The target is an ArsR family transcriptional regulator from Halomicrobium.

Target sequence: MSQSQPAPERQDSNRIYHVLSNKHAREILRQIATDSKTIQDLTAVCSASRVTIYRQLDRLQEAGLVSTQMSYDPDGHHRRTYRARHAEITIAVGHEGLTVDIDHRCQ

Starting antibody Fv, with each chain numbered sequentially: VH: QVQLQESGPGLVKPSETLSLTCTVSGGLTPDAEYSWIRQPPGKGLEWIGYIYVYGSKKYNPSLKSRVTISVDTSKKQFSLKLSSVTAADTAVYYCARLEDDESGTLSEIWGQGTMVTVSS VL: QSALTQPASVSGSPGQSITISCTGTSSDVDYLNTVSWYQQHPGKAPKFMIYDVSKRPSGVSNRFSGSKSGNTASLTISGLQAEDEADYYCSSRSDKDPGAFGGGTKLTVL

Predicted structure:
């Protein structure tokens, strides 16, 4: 069964593809690649507004590229930290258009 | 210059589904956050939910069981459905778009709003 | 939303500075760091006035400024003018309420 005009990206592929096209999302991933960071940490090193950092982190989580944990400082206050999920992303060009595959097996 | 326009029936019967569409000049973009907000007459603003074209959607917990927000990129639209409406759902309904501009400044643009009355 | 509390009304005279407060109840100390403020005149859509506590979108007068101390964000309007008479809403984001609004404050210019 062939599709005469296939959609080359599925819902999940579109999430990965489009979030990675965002410059703020890529900078966030670079900043958290080796250690987790809070929004406050990211605000100090990224050029985006704090609202935009929240928006991109949410999109990155939905794409499976970021994980998060709640932590407490010594005073008992809650802080959310963000860590990059290690992944191999393969983009292929074929006769059906673009395909995107994500593999989390490398930790 | 992006403009948003709400459309849909101004009158909906109780227990039916309220259905609205927001048309976005220039089309929907993946990096923007598209929201629905309502305001009952003489009352404050109440966030309903948001959607990204290819990403997450979130709904106000108090409305979550009755709300569906969806996109149609080919029609340059995103939509709201609110099921099982009552008189309490009478409000002005707004759509909005939030995105960074090229300078990194946050921009949020609202439609002019459409009144929806729930009445027999 | 119930997580953001605003006074029901404030008033001031032309030329004065006035402040509208927005108090959070969240244990997340960073919650109000994403506060936005909106101005709404009767019969019109809200206008985006402040984001990230204190940043102004393009075209917003510098008479409008924002600040935060502890769990309270504030919108200050200096040089009060008749056209500032409107309703003002704060909004903030958290992992529980990614788009909550305060109850609104009616500003009356005397």
């Amino acid at each position: 069964m062939s599709q005469s005009q296939p959609a080359p990206e599925r819902q999940d592929s579109n999430r990965i593809y489009h979030v990675l096209s965002n410059k703020h999302a890529r900078e966030i991933l670079r900043q958290i690649a080796t250690d987790s960071k809070t929004i406050q940490d990211l605000t100090a090193v990224c050029s985006a507004s704090r609202v935009t950092i929240y928006r991109q982190l949410d999109r990155l989580q939905e794409a499976g590229l970021v994980s998060t944990q709640m932590s407490y400082d010594p005073d008992g206050h809650h802080r959310r930290t963000y860590r990059a999920r290690h992944a191999e992303i393969t983009i292929a060009v074929g006769h059906e258009g673009l395909t995107v595959d994500i593999d989390h097996r490398c930790q | 210059q992006v403009q948003l326009q709400e459309s849909g029936p101004g009158l909906v019967k109780p227990s039916e589904t309220l259905s609205l569409t927001c048309t976005v000049s220039g089309g929907l973009t993946p990096d923007a956050e598209y929201s629905w907000i309502r305001q009952p007459p003489g009352k404050g603003l109440e966030w309903i939910g948001y959607i990204y074209v290819y990403g997450s959607k979130k709904y106000n917990p108090s409305l979550k069981s009755r709300v569906t927000i969806s996109v149609d990129t080919s029609k340059k639209q995103f939509s709201l459905k609110l099921s099982s409406v009552t008189a309490a759902d009478t409000a002005v309904y707004y759509c909005a778009r939030l995105e960074d501009d090229e300078s990194g400044t946050l921009s949020e643009i609202w439609g002019q709003g459409t009144m929806v009355t729930v009445s027999s | 939303q119930s997580a953001l509390t605003q006074p029901a009304s404030v008033s001031g005279s032309p030329g004065q500075s006035i402040t509208i407060s927005c108090t959070g109840t969240s244990s997340d100390v960073d919650y109000l760091n994403t506060v936005s403020w909106y101005q709404q005149h009767p019969g019109k859509a809200p206008k985006f006035m402040i984001y990230d506590v204190s940043k102004r979108p393009s075209g917003v007068s510098n008479r409008f400024s924002g600040s935060k101390s502890g769990n309270t964000a504030s919108l200050t309007i200096s040089g009060l003018q008749a056209e500032d008479e409107a309703d003002y809403y704060c909004s903030s984001r958290s992992d529980k309420d990614p788009g909550a609004f305060g109850g609104g404050t009616k500003l009356t210019v005397l």

Every structure here, and every rise, fall or standstill in binding, is computed rather than measured.

## Trial 1: light 34 and 93

Light T34→V replaces a threonine resting against target R50, V51 and Y54, and light R93→Y replaces an arginine close to target R55. Computed binding goes up, making this the baseline. V34 stays against target R50 and Y54, while Y93 lies along target V51, Y54 and R55 and hydrogen-bonds to D58. Trading repulsion between arginines for aromatic contact probably helps, though V34 may contribute.

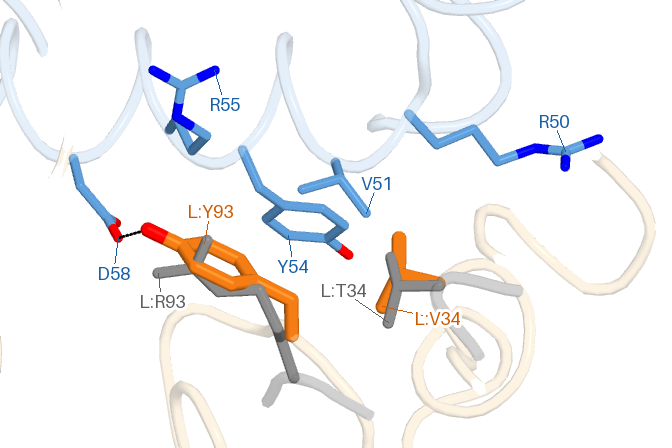
Light R93→Y and T34→V near target V51, Y54 and R55, with old side chains gray, new ones orange and target residues blue. Here and below, any dashes link polar atoms that lie close in one sampled model; the text goes by what most predictions agree on, which may be fewer bonds.

## Trial 2: light 51 and 93

Light Y51→L alters a framework contact with target S49, and light Y93→K removes the tyrosine just added. The pair is predicted to diminish binding sharply. L51 only grazes S49, and K93 keeps just target Y54. Losing the ring and restoring positive charge near target R55 is a likely cause.

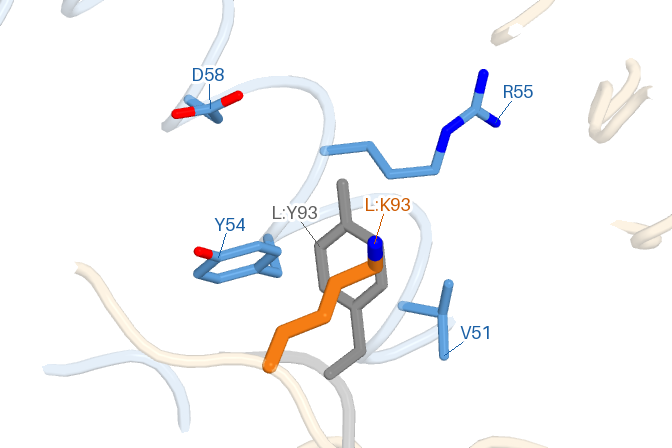
Light Y93→K with target V51, Y54, R55 and D58.

## Trial 3: heavy 98, light 33

Heavy L98→E replaces a leucine that meets target R55 with both side chain and backbone. Light N33→Y enlarges a residue skimming target R50. Computed binding goes down. E98 forms a salt bridge with R55 and Y33 reaches target I39, Q40 and R50, but heavy P30 and D31 lose contacts with target H18, R55 and R59. Those losses may outweigh the gains.

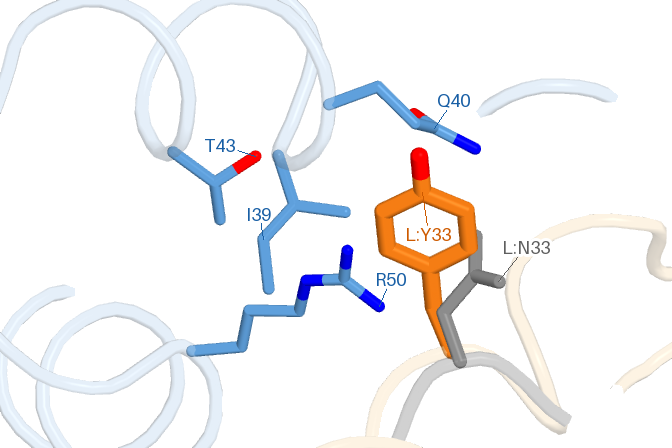
Light N33→Y with target I39, Q40, T43 and R50.

## Trial 4: heavy 100, light 27

Heavy D100→G and light S27→I replace residues that hydrogen-bond to target T52 and H78, respectively. Computed binding goes down steeply. G100 makes no lasting contact, and I27 merely leans on H78. The lost hydrogen bonds may explain it, and glycine could also loosen heavy CDR3.

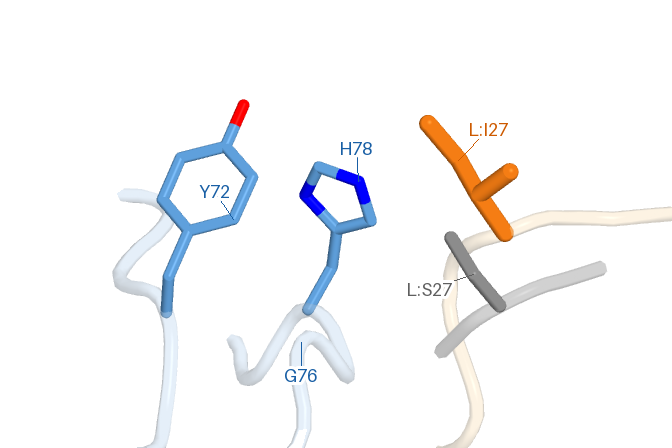
Light S27→I with target Y72, G76 and H78.

## Trial 5: light 51 and 95

Light Y51→D changes the contact with target S49. Light D95→E lengthens an acid that pairs with target R80 and touches Y54 and Y82. Predicted binding holds about level, so the baseline stays. D51 hydrogen-bonds to S49, while E95 keeps the salt bridge but loses Y54 and Y82. Gains and losses may cancel.

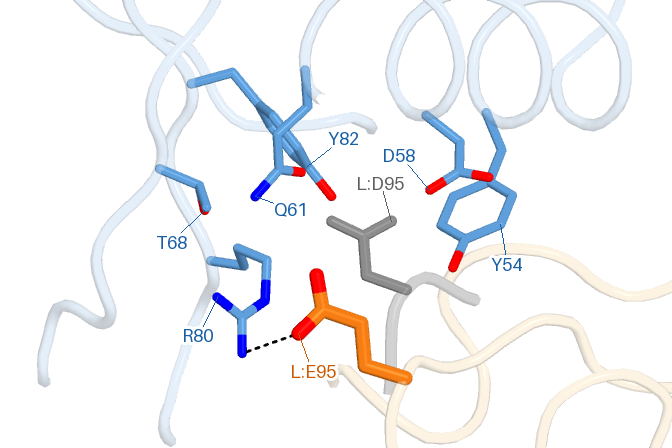
Light D95→E with target Y54, R80 and Y82.

## Trial 6: heavy 56 and 104

Heavy S56→N changes a serine beside target E62, and heavy G104→D adds a side chain where there is no lasting contact. Together they are predicted to boost binding, and both enter the baseline. N56 keeps E62 and hydrogen-bonds to target D58, while D104 forms a salt bridge with target K23. Each appears to reach an available polar partner, so either could drive the gain.

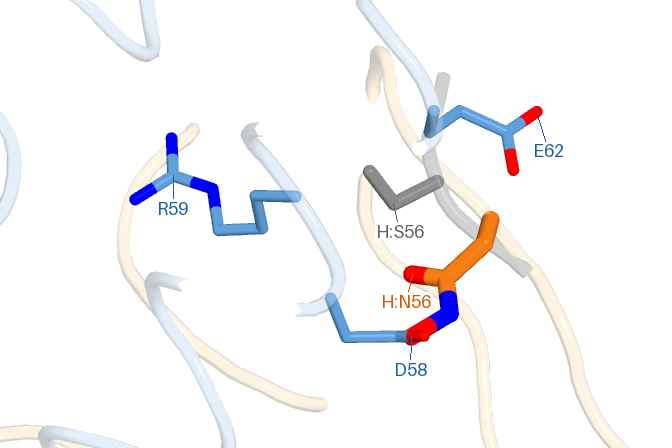
Heavy S56→N with target D58, R59 and E62.

## Trial 7: light 32 and 33

Light L32→E changes a residue with no regular target partner, and light N33→D one that brushes target R50. Computed binding is essentially unchanged, and neither is kept. The new acids make no lasting contact, suggesting that negative charge adds little without a partner.

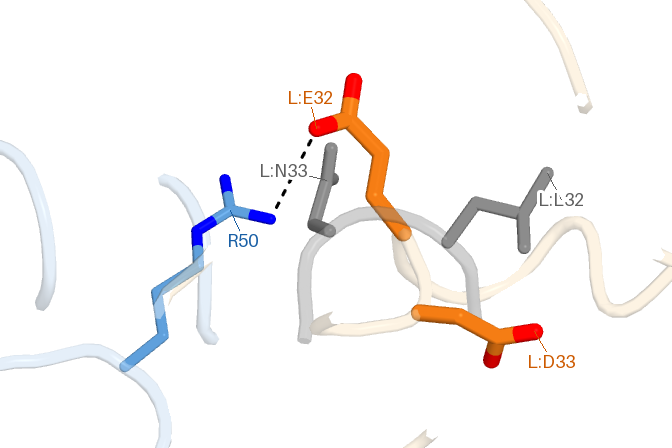
Light N33→D and L32→E with target R50.

## Trial 8: heavy 30 and 54

Heavy P30→S replaces a proline that touches target H18 and bonds to R59 through its backbone. Heavy Y54→E replaces a tyrosine contacting target N14, R15 and H18. Computed binding goes up, giving a new baseline. S30 adds a hydrogen bond to H18, while E54 keeps the tyrosine's neighbors and forms a salt bridge with R59. Heavy E33 also pairs with target R55, though heavy D31 loses its R59 bridge. Polar and acidic side chains seem to suit this basic patch.

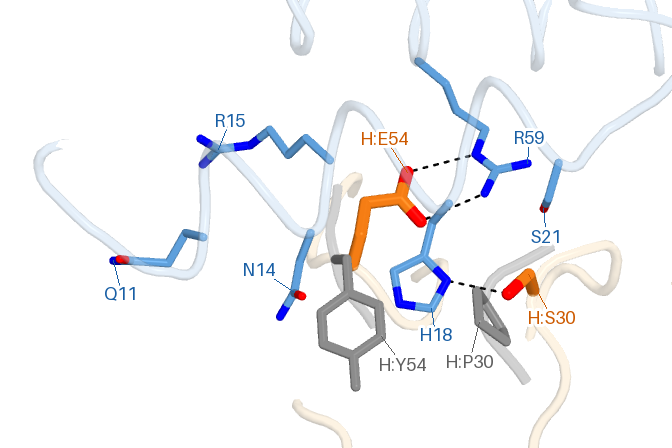
Heavy Y54→E and P30→S with target N14, R15, H18 and R59.

## Trial 9: heavy 106, light 93

Heavy L106→F enlarges a residue grazing target S49, V51 and T52. Light Y93→R restores the original arginine in place of a ring lying against target V51 and Y54. A large drop in binding is predicted. F106 settles against V51, but R93 loses it and sits near target R55 again. As in trial 2, positive charge here is the likely culprit, though neither trial isolates it.

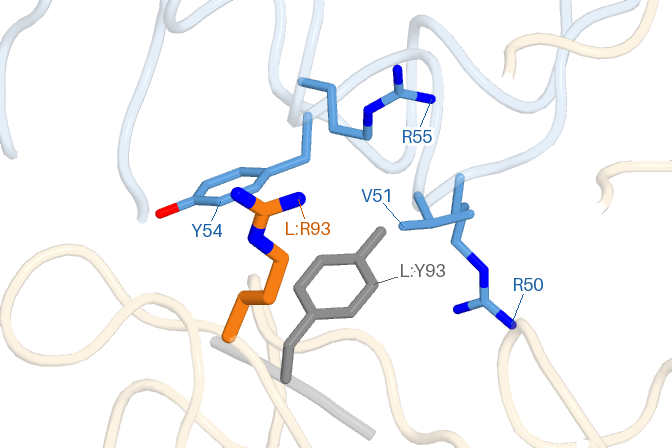
Light Y93→R with target R50, V51, Y54 and R55.

## Trial 10: heavy 55, light 52

Heavy G55→R replaces a glycine just reaching target E62. Light D52→N neutralizes an acid that touches target S49 and R50 and hydrogen-bonds to the R50 backbone. Computed binding goes down sharply, and the variant cannot be placed reliably on the target. Contacts therefore offer no explanation, although both changes make the antibody more positive against an arginine-rich surface.

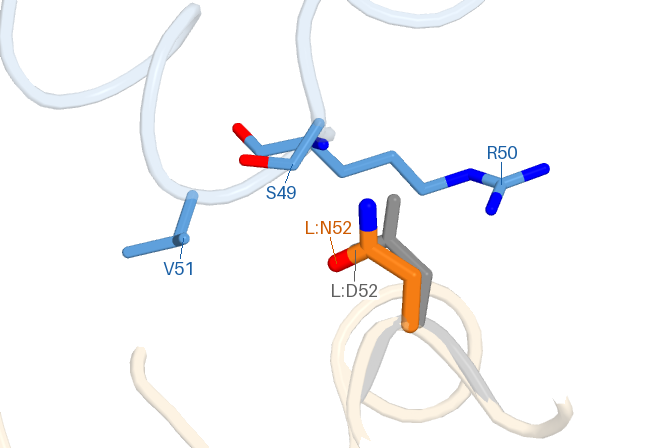
Light D52→N, laid onto the baseline pose, with target S49, R50 and V51.

## Trial 11: light 28 and 29

Light D28→M changes a residue with no lasting contact, and light V29→D one at the fringe of target Q40 and R79. Predicted binding stays about the same, as does the baseline. Neither newcomer engages the target, so these positions seem peripheral.

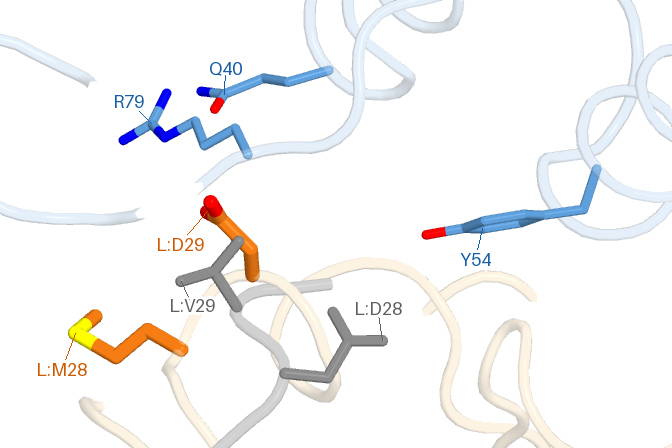
Light V29→D and D28→M with target Q40, Y54 and R79.

## Trial 12: heavy 54, light 51

Heavy E54→P removes the acid that bridges to target R59 and touches N14, R15 and H18. Light Y51→D again changes the contact with target S49. This combination is predicted to diminish binding greatly. The pose shifts, both new residues only skim the target, and heavy S30 and D31 lose hydrogen bonds. Since light D51 is tolerated in trial 5, suspicion falls on the proline, which lacks charge and constrains the backbone.

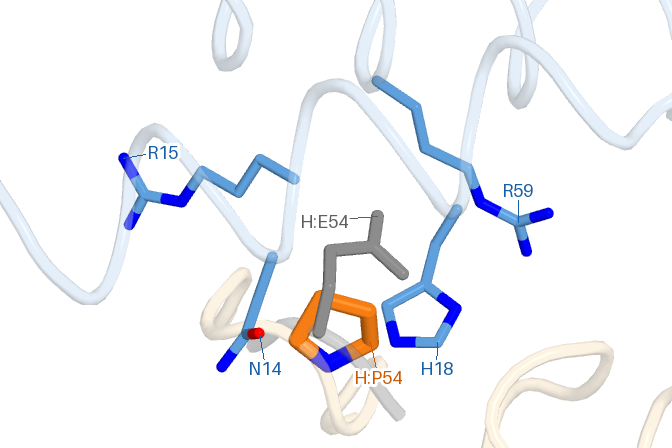
Heavy E54→P with target N14, R15, H18 and R59.

## Trial 13: heavy 52 and 55

Heavy Y52→F takes the hydroxyl from a ring lying against target R55 and R59, and heavy G55→D replaces the glycine near target E62. Computed binding goes down a long way. F52 keeps both arginines and heavy D55 bridges to R59, but heavy S30, V53 and E54 lose contacts with target H18 or R15. With trial 10, this suggests the loop needs glycine's flexibility, though the hydroxyl may also matter.

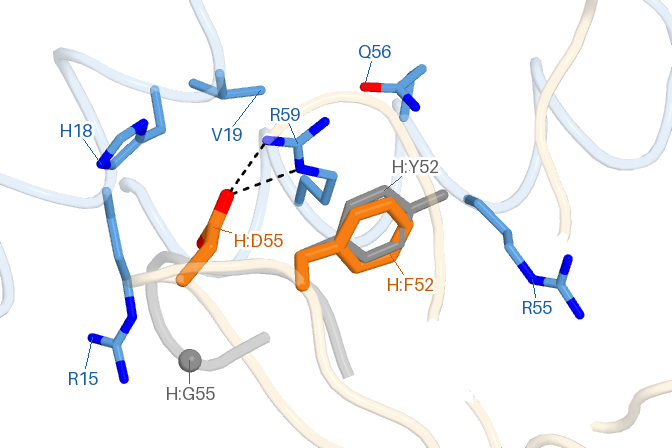
Heavy Y52→F and G55→D with target R15, H18, R55 and R59.

## Trial 14: heavy 52 and 100

Heavy Y52→H shrinks the ring against target R55 and R59, and heavy D100→S shortens the acid bonded to target T52. The changes are predicted to diminish binding. H52 keeps only R59, while S100 retains the hydrogen bond but gives up its charge and closer packing. Either loss could be responsible.

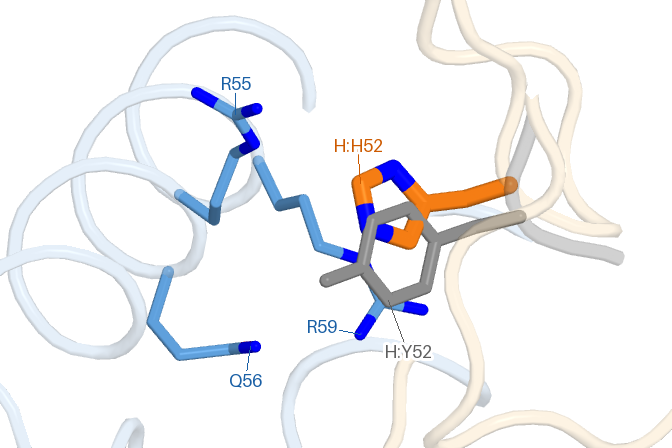
Heavy Y52→H with target R55, Q56 and R59.

## Trial 15: heavy 52, light 28

Heavy Y52→S removes that ring from target R55 and R59 altogether, while light D28→G changes a residue with no lasting contact. Computed binding goes down markedly. Neither new residue holds the target, and heavy S30 and V53 lose contacts with target H18. Light 28 tolerates methionine in trial 11, so the missing ring is the likelier cause.

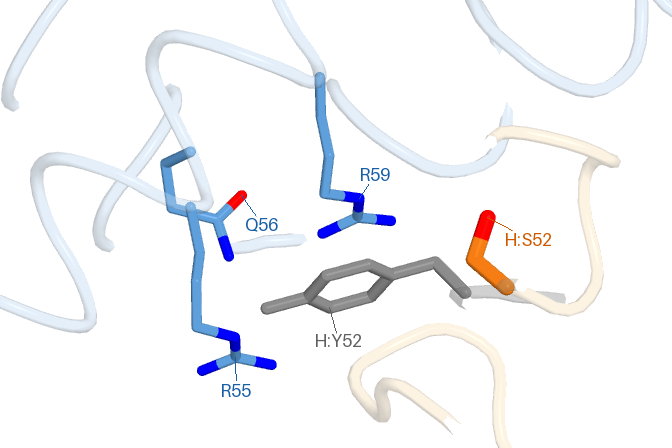
Heavy Y52→S with target R55, Q56 and R59.

## Trial 16: heavy 33 and 56

Heavy E33→D shortens the acid paired with target R55. Heavy N56→R replaces an asparagine that hydrogen-bonds to target D58 and E62. Computed binding goes down. D33 keeps its salt bridge and R56 bridges to both target acids, so the contacts do not explain the decline.

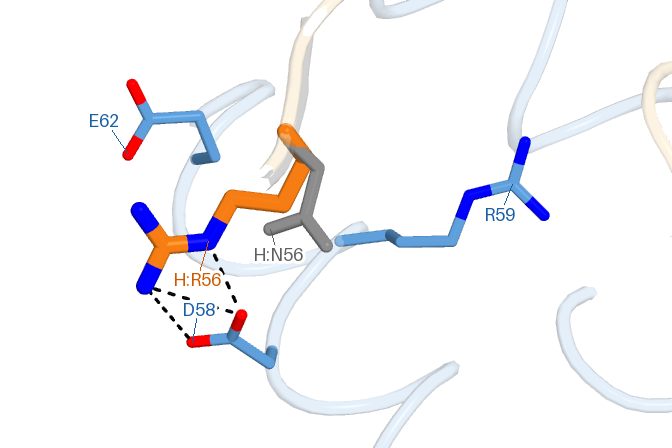
Heavy N56→R with target D58, R59 and E62.

## What the predictions favor

The best design is the baseline from trial 8, carrying light T34→V and R93→Y and heavy P30→S, Y54→E, S56→N and G104→D. Its interface is confidently modelled, and its predicted binding is far above that of the start.

Final sequence: VH: QVQLQESGPGLVKPSETLSLTCTVSGGLTSDAEYSWIRQPPGKGLEWIGYIYVEGNKKYNPSLKSRVTISVDTSKKQFSLKLSSVTAADTAVYYCARLEDDESDTLSEIWGQGTMVTVSS VL: QSALTQPASVSGSPGQSITISCTGTSSDVDYLNVVSWYQQHPGKAPKFMIYDVSKRPSGVSNRFSGSKSGNTASLTISGLQAEDEADYYCSSYSDKDPGAFGGGTKLTVL

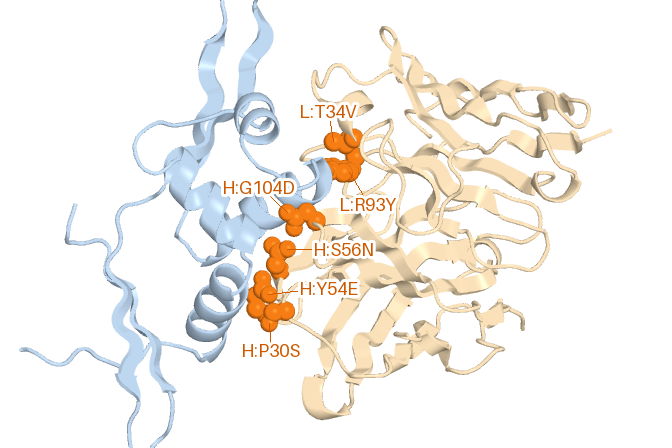
The final complex, with the target pale blue, the antibody pale orange and the changed side chains as orange spheres.

The predictions favor acids that reach specific basic residues: heavy E33, E54 and D104 for target R55, R59 and K23, and light D95 for target R80. They also favor tyrosines at heavy 52, against target R55 and R59, and at light 93, against target V51 and Y54, with light V34 alongside.

Small polar side chains complete the fit: heavy S30, D31 and D100 at target H18, N22 and T52, heavy N56 at target D58 and E62, and light D52 at the target R50 backbone.

Because changes come in pairs, individual credit remains uncertain. Still, the predictions argue against positive charge at light 93, proline at heavy 54, and replacing heavy Y52, G55 or D100. An added salt bridge is no guarantee of better computed binding, especially when neighboring contacts are lost.